The target is a SixA phosphatase family protein from Nigerium.

Target sequence: MTTRTLLLMRHAEAAPSLGSDADRDLTEAGLADARLVGAWLSESIGHLDVVLCSAALRTRRTWSALQDAGVTAGRVEITPALYEASTSDLRDELAGVDDDARSVLLLGHAPGVPSLASWLVGRRGDPAALAQLDRGFPTATLARLTLTTPWNELGSGSAQLSGMRSPERF

Starting minibinder, 70 residues: SVEEVLRILRAFFSRLSREEAQAVYLELFEAFRRYARSAERTGRAGDPGIRREIEAGRRILFRLADFVFP

The target site is mostly loops, with basic residues (Arg10, Arg24), acidic ones (Asp21, Glu84, Asp89) and a nonpolar patch around Pro111. The binder meets it with helices 2 and 3 and its tail. All structures and binding outcomes here are computed, and none has been measured. Each candidate makes replacements in the best design so far, initially the starting binder.

Q: In helix 3, binder Arg58 lies against target Tyr83 and salt-bridges Glu84, while binder Arg59 touches target Asp21. Is p.Arg58Ala + p.Arg59Thr predicted to hurt binding?

A: Yes, badly. No reliable pose emerges. Losing the salt bridge may contribute, but the two replacements cannot be separated here.

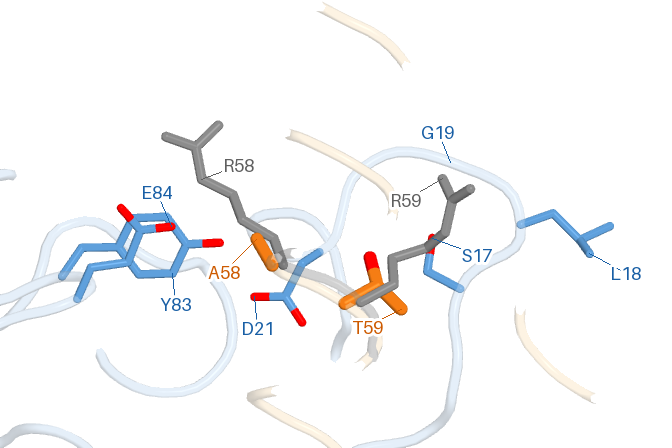
Binder p.Arg58Ala + p.Arg59Thr is overlaid on the earlier pose, with old side chains gray, new ones orange, and target residues including Asp21, Tyr83 and Glu84 blue. Throughout, dashed lines are the polar contacts of just the one model drawn; the text follows the consensus of the predictions, so the two can differ.

Q: Binder Ala36 in helix 2 has no steady partner, and Arg59 touches target Asp21. How does p.Ala36Lys + p.Arg59Thr affect the bound state?

A: The modelled complex is stabilised, and both replacements carry forward. Thr59 only grazes target Asp21, while Lys36 salt-bridges target Glu84, a charge pairing that plausibly helps.

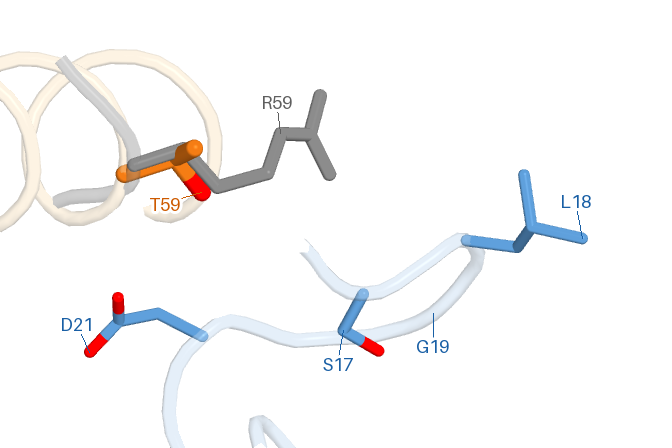
Binder p.Arg59Thr is shown near target Ser17 and Asp21.

Q: Binder Leu26 rests on target Pro111, while Phe32 and Thr59 graze target Glu84 and Asp21 respectively. With p.Leu26Asn + p.Phe32Tyr + p.Thr59Arg, do we lose affinity?

A: Yes, predicted affinity falls. Tyr32 hydrogen-bonds to target Glu84 and Arg59 regains its packing, but Asn26 scarcely reaches the proline and binder Arg58 stops packing against that glutamate. Lost packing may outweigh the gains.

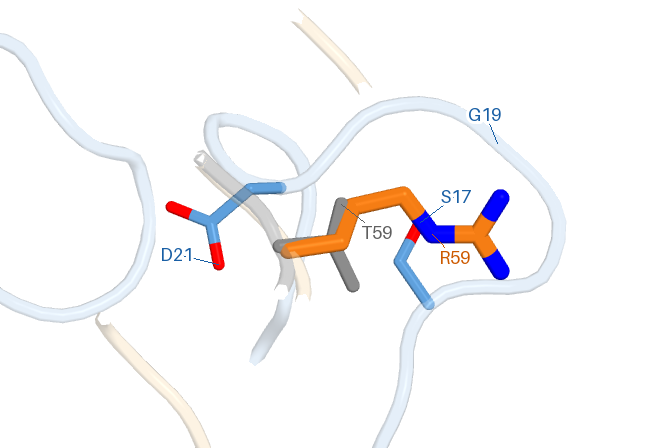
Binder p.Thr59Arg is shown near target Gly19 and Asp21.

Q: Binder Arg58 and Phe62 both touch target Asp21, Tyr83 and Glu84, and Phe69 in the tail covers target Ala110 and Pro111. True or false: p.Arg58Ala + p.Phe62Asp + p.Phe69Tyr leaves binding about equal?

A: False; predicted binding improves, and this becomes the best design so far. Ala58 touches only target Asp21. Despite that nearby acid, Asp62 salt-bridges target Arg24 and Arg58 and hydrogen-bonds to target His11. Tyr69 adds packing against target Pro114 and Phe137. Charge matching and broader packing may both contribute.

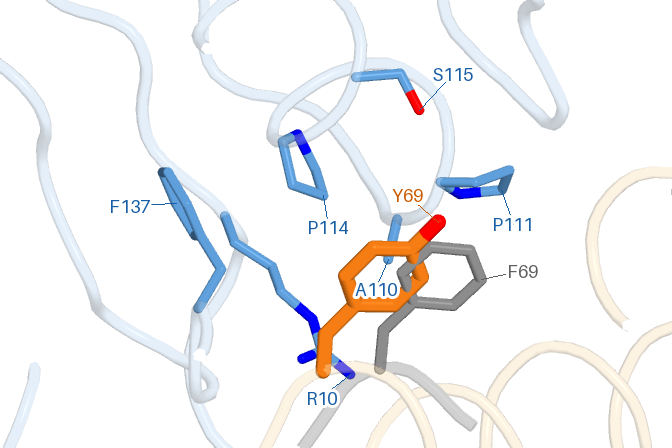
Binder p.Phe69Tyr is shown with target Pro111, Pro114 and Phe137.

Q: Binder Glu55 touches target Ser20 and bonds to the backbone of target Asp21, while Asp62 pairs with two arginines. Does p.Glu55Gln + p.Asp62Asn hurt binding?

A: Yes, predicted binding suffers. Gln55 has no steady contact, and Asn62 trades salt bridges for hydrogen bonds to target Asp21, Arg58 and Glu84. Charge probably matters at one or both positions.

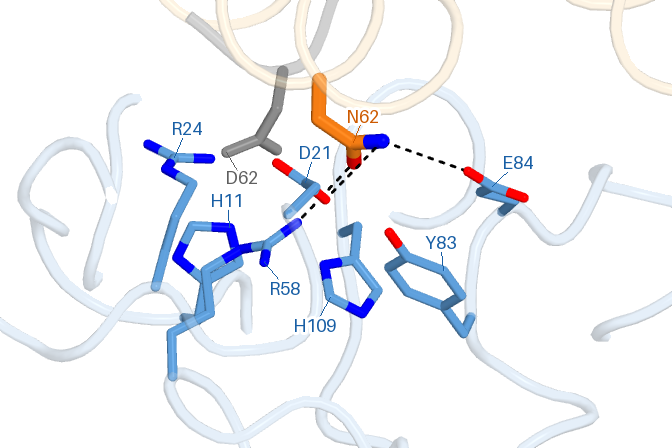
Binder p.Asp62Asn is shown with target His11, Asp21, Arg24 and Arg58.

Q: Binder Phe32 brushes target Glu84, and Glu55 bonds to the target backbone. What does p.Phe32Tyr + p.Glu55Leu do to the bound state?

A: It is greatly destabilised in the model. Tyr32 bonds to the glutamate, and Leu55 lies along target residues 19 to 21. Leucine's side chain cannot hydrogen-bond, a possible cause.

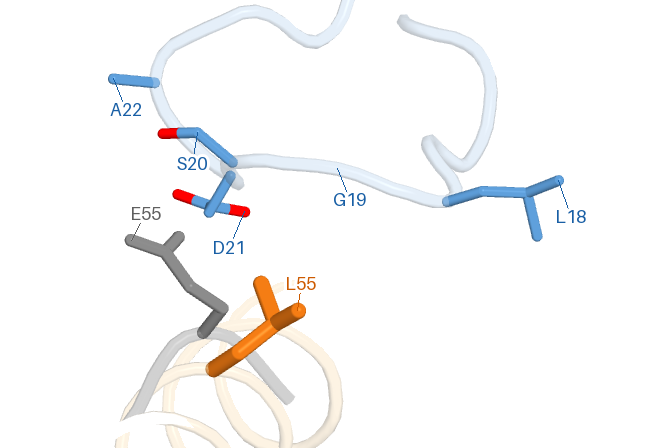
Binder p.Glu55Leu is shown beside target Gly19, Ser20 and Asp21.

Q: Binder Arg18 touches target Arg135, Phe29 covers target Glu84, Ala85 and Pro111, and Glu30 grazes target Ser86. Does p.Arg18Met + p.Phe29Tyr + p.Glu30Arg cost affinity?

A: No, predicted affinity is about the same, and the candidate is not adopted. Met18 keeps the packing and Arg30 finds no partner. Tyr29 loses target Ala85 but bonds to the Glu84 backbone, perhaps an even trade.

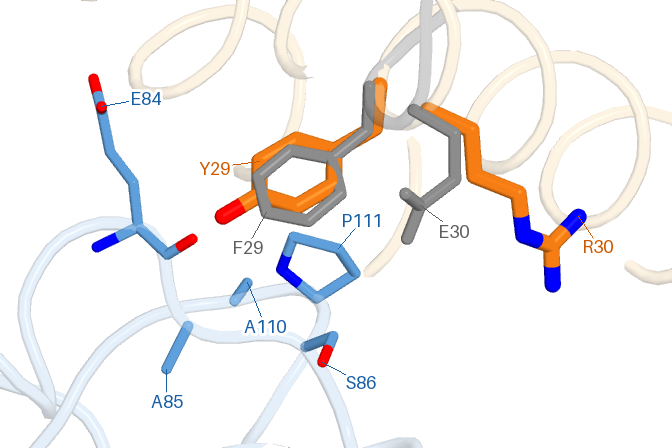
Binder p.Phe29Tyr + p.Glu30Arg is shown near target Glu84, Ser86 and Pro111.

Q: Binder Tyr25, Phe29 and Tyr69 all press on target Pro111. True or false: p.Tyr25Phe + p.Phe29Asn + p.Tyr69Ser binds about as well as the best design so far?

A: False; predicted binding is far worse, with no dependable pose. Removing two rings probably strips too much cover from the nonpolar patch.

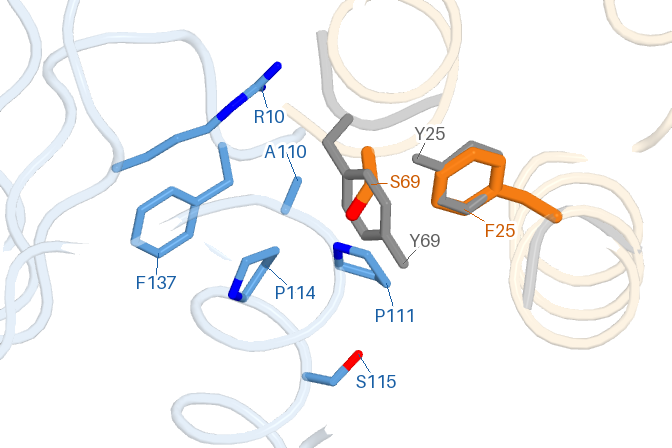
Binder p.Tyr25Phe + p.Tyr69Ser is overlaid on the earlier pose near target Pro111 and Phe137.

Q: Binder Ala58 touches target Asp21, Ala65 grazes target Arg10 and Ala110, and Asp66 salt-bridges that arginine. Would p.Ala58His + p.Ala65Tyr + p.Asp66Gln hurt binding?

A: Yes, predicted binding suffers greatly. His58 bonds to target Glu84 and Tyr65 adds packing, but Gln66 has no steady partner. The additions apparently cannot replace the salt bridge.

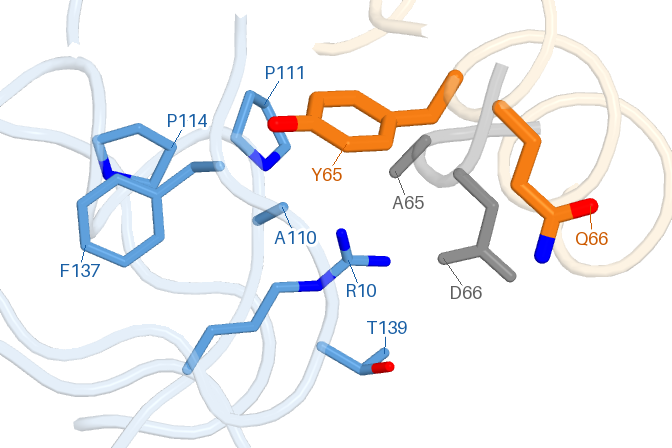
Binder p.Ala65Tyr + p.Asp66Gln is shown with target Arg10, Ala110 and Pro111.

Q: Again, binder Ala65 skims target Arg10 while Asp66 pairs with it. How does p.Ala65Gln + p.Asp66Asn affect the bound state?

A: The modelled complex is strongly destabilised. Both amides hydrogen-bond to the arginine, but neither carries a charge, which may be the problem. Binder Asp62 also loses target His11.

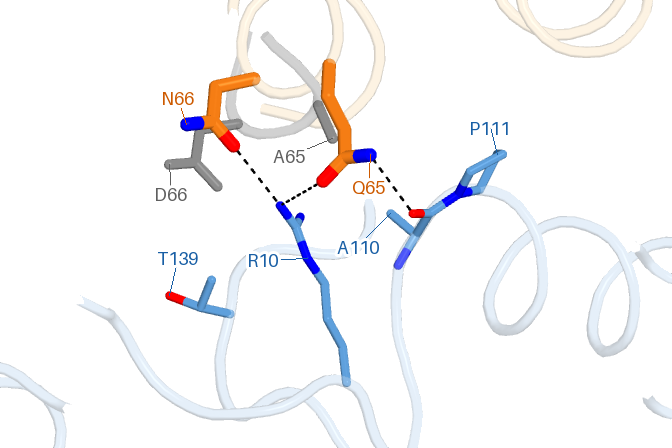
Binder p.Ala65Gln + p.Asp66Asn is shown with target Arg10 and Ala110.

Q: Binder Tyr25 and Ala58 rest on target Pro111 and Asp21 respectively, and Ala65 skims target Ala110. With p.Tyr25Val + p.Ala58Val + p.Ala65Met, do we lose affinity?

A: Yes, predicted affinity falls sharply. Val25 loses contact, while Val58 and Met65 add packing. Binder Thr59 and Asp62 lose hydrogen bonds, suggesting that extra bulk shifts helix 3.

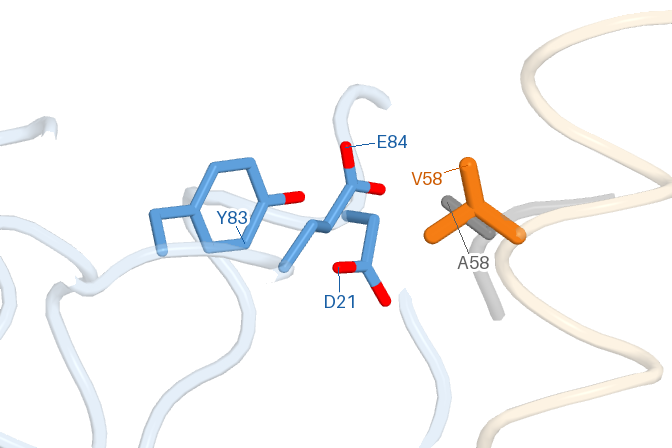
Binder p.Ala58Val is shown near target Asp21, Tyr83 and Glu84.

Q: Binder Arg18 touches target Arg135, while Leu26 and Tyr69 sit on the nonpolar patch. True or false: p.Arg18Lys + p.Leu26Ile + p.Tyr69Phe leaves binding about equal?

A: True in the prediction, so nothing carries forward. Lys18 salt-bridges target Asp134, while Ile26 and Phe69 still cover target Pro111, probably preserving the essential packing.

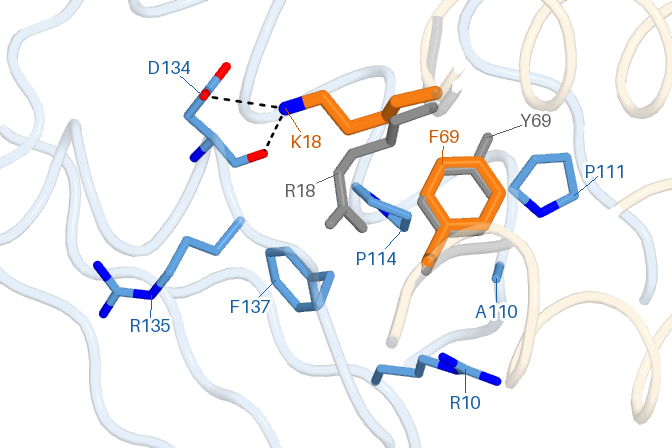
Binder p.Arg18Lys + p.Tyr69Phe is shown with target Pro111, Asp134 and Phe137.

Q: Binder Arg18 leans on target Arg135, and Arg63 brushes target Pro16 and Arg24. Does p.Arg18Ala + p.Arg63Met hurt binding?

A: No, it is predicted to be essentially neutral and is not kept. Ala18 loses contact and Met63 settles against the proline. Both positions seem peripheral.

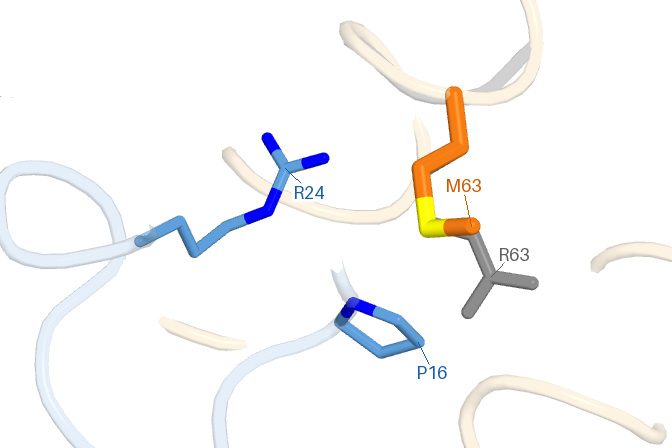
Binder p.Arg63Met is shown beside target Pro16 and Arg24.

Q: Binder Tyr25 touches target Pro111, and Tyr69 spans the surrounding patch. What does p.Tyr25Phe + p.Tyr69Lys do to the bound state?

A: It is predicted to be much less stable, and no convincing pose appears. A charged, flexible lysine probably suits this surface poorly.

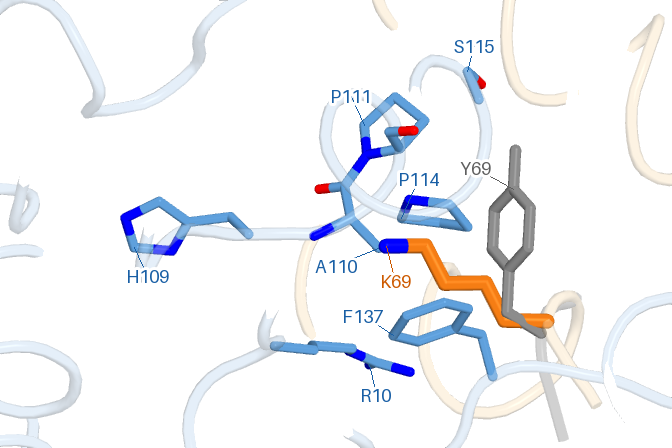
Binder p.Tyr69Lys is overlaid on the earlier pose near target Pro111, Pro114 and Phe137.

Q: Binder Glu55 bonds to the target backbone, and Asp66 pairs with target Arg10. Does p.Glu55Gln + p.Asp66Tyr cost affinity?

A: Yes, predicted affinity drops steeply, and the binder cannot be placed reliably. Losing two acids may remove the anchors of helix 3.

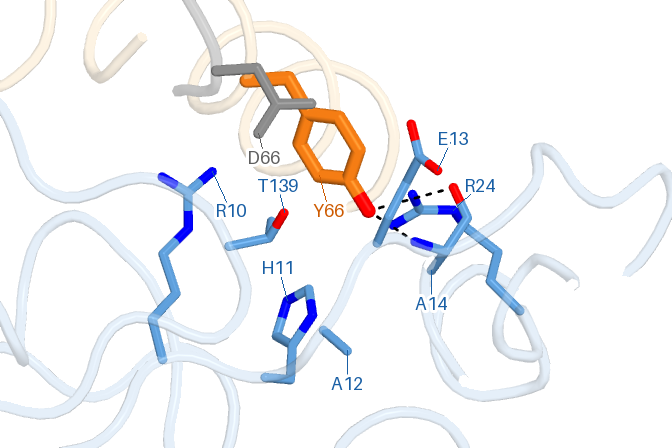
Binder p.Asp66Tyr is shown near target Arg10, His11 and Arg24.

Q: Binder Tyr25 touches target Pro111, Glu55 meets target Ser20 and Asp21, and Arg63 grazes target Pro16 and Arg24. True or false: p.Tyr25Trp + p.Glu55Ser + p.Arg63Leu leaves binding about equal?

A: False; predicted binding is far worse. Trp25 and Leu63 pack against the same partners, and Ser55 keeps the backbone bond while losing target Ser20. These contacts do not explain so large a drop.

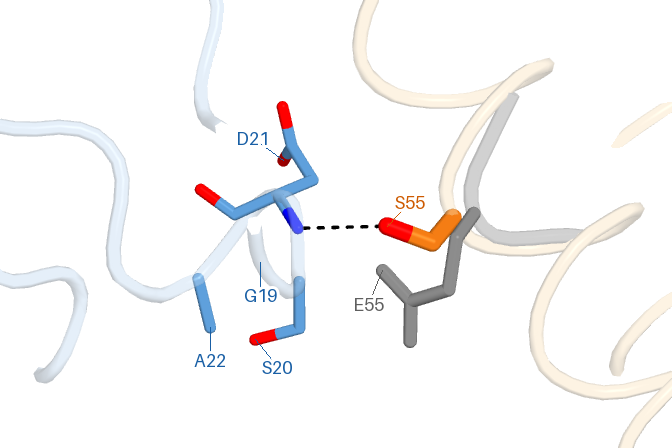
Binder p.Glu55Ser is shown beside target Ser20 and Asp21.

Q: Binder Arg33 salt-bridges target Asp89 and bonds to the backbone of target Glu84, whose side chain pairs with binder Lys36. Would p.Arg33His + p.Lys36Arg hurt binding?

A: Yes, predicted binding suffers. Arg36 keeps its bridge, but His33 merely brushes the glutamate, probably too short and too weakly charged to replace arginine.

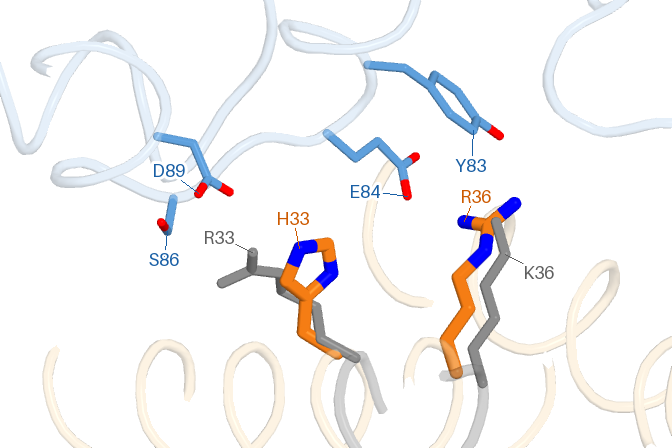
Binder p.Arg33His + p.Lys36Arg is shown with target Glu84 and Asp89.

Q: Binder Tyr25 rests on target Pro111, and Phe32 skims target Glu84. How does p.Tyr25Phe + p.Phe32Tyr affect the bound state?

A: Its predicted stability is essentially unaltered, and the candidate is not kept. Both contacts persist, though binder Tyr69 loses its backbone bond to target Arg10. Earlier losses involving either replacement therefore probably stem from the accompanying changes.

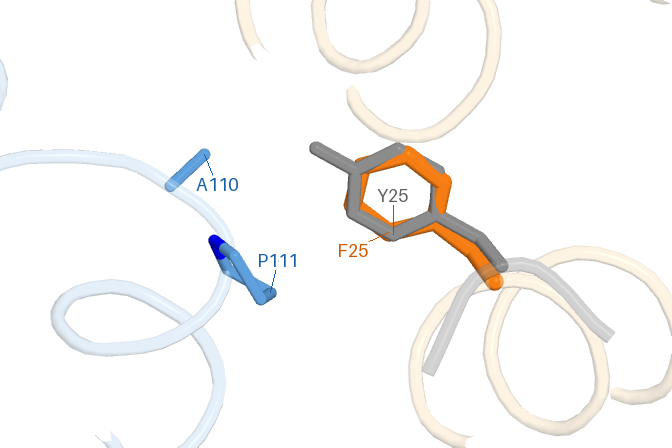
Binder p.Tyr25Phe is shown beside target Ala110 and Pro111.

Q: Binder Leu26 and Tyr69 both cover target Pro111. With p.Leu26Phe + p.Tyr69Arg, do we lose affinity?

A: Yes, predicted affinity falls greatly, with no trustworthy pose. As with serine and lysine at 69, the missing ring is a likely cause, though bulk at 26 could contribute.

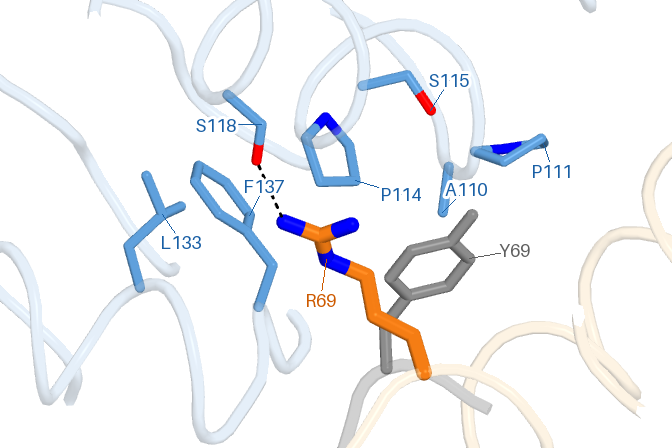
Binder p.Tyr69Arg is shown near target Pro111, Pro114 and Phe137.

The best design overall carries p.Ala36Lys + p.Arg58Ala + p.Arg59Thr + p.Phe62Asp + p.Phe69Tyr. It has a confidently modelled interface and is predicted to bind better than the start.

Final sequence: SVEEVLRILRAFFSRLSREEAQAVYLELFEAFRRYKRSAERTGRAGDPGIRREIEAGATILDRLADFVYP

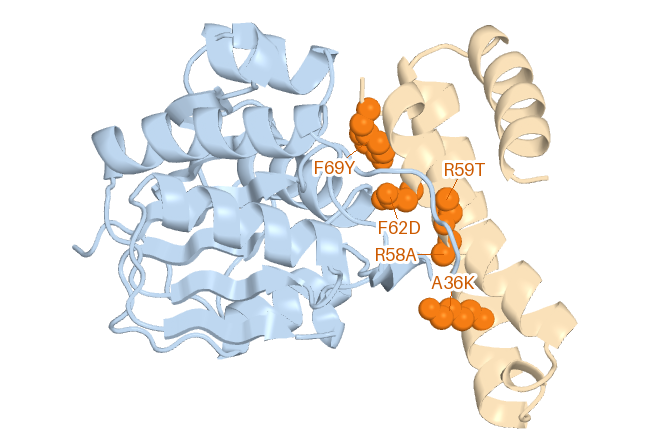
The final complex shows the target in pale blue, the binder in pale orange and the replaced side chains as orange spheres.

The predictions favor a binder with acids along helix 3: Glu55 at the backbone of target Asp21, Asp62 facing target His11, Arg24 and Arg58, and Asp66 facing target Arg10. On helix 2 they favor long basic side chains, with Arg33 and Lys36 meeting target Asp89 and Glu84. Around target Pro111 they favor aromatic rings at binder positions 25, 29 and 69, with leucine or isoleucine at 26.

Binder positions 18, 30 and 63 appear tolerant. Although the replacements come in groups, the predictions argue against neutralising the three acids, enlarging Ala58 or Ala65 in the final design, or trading the ring at 69 for a small polar or charged side chain.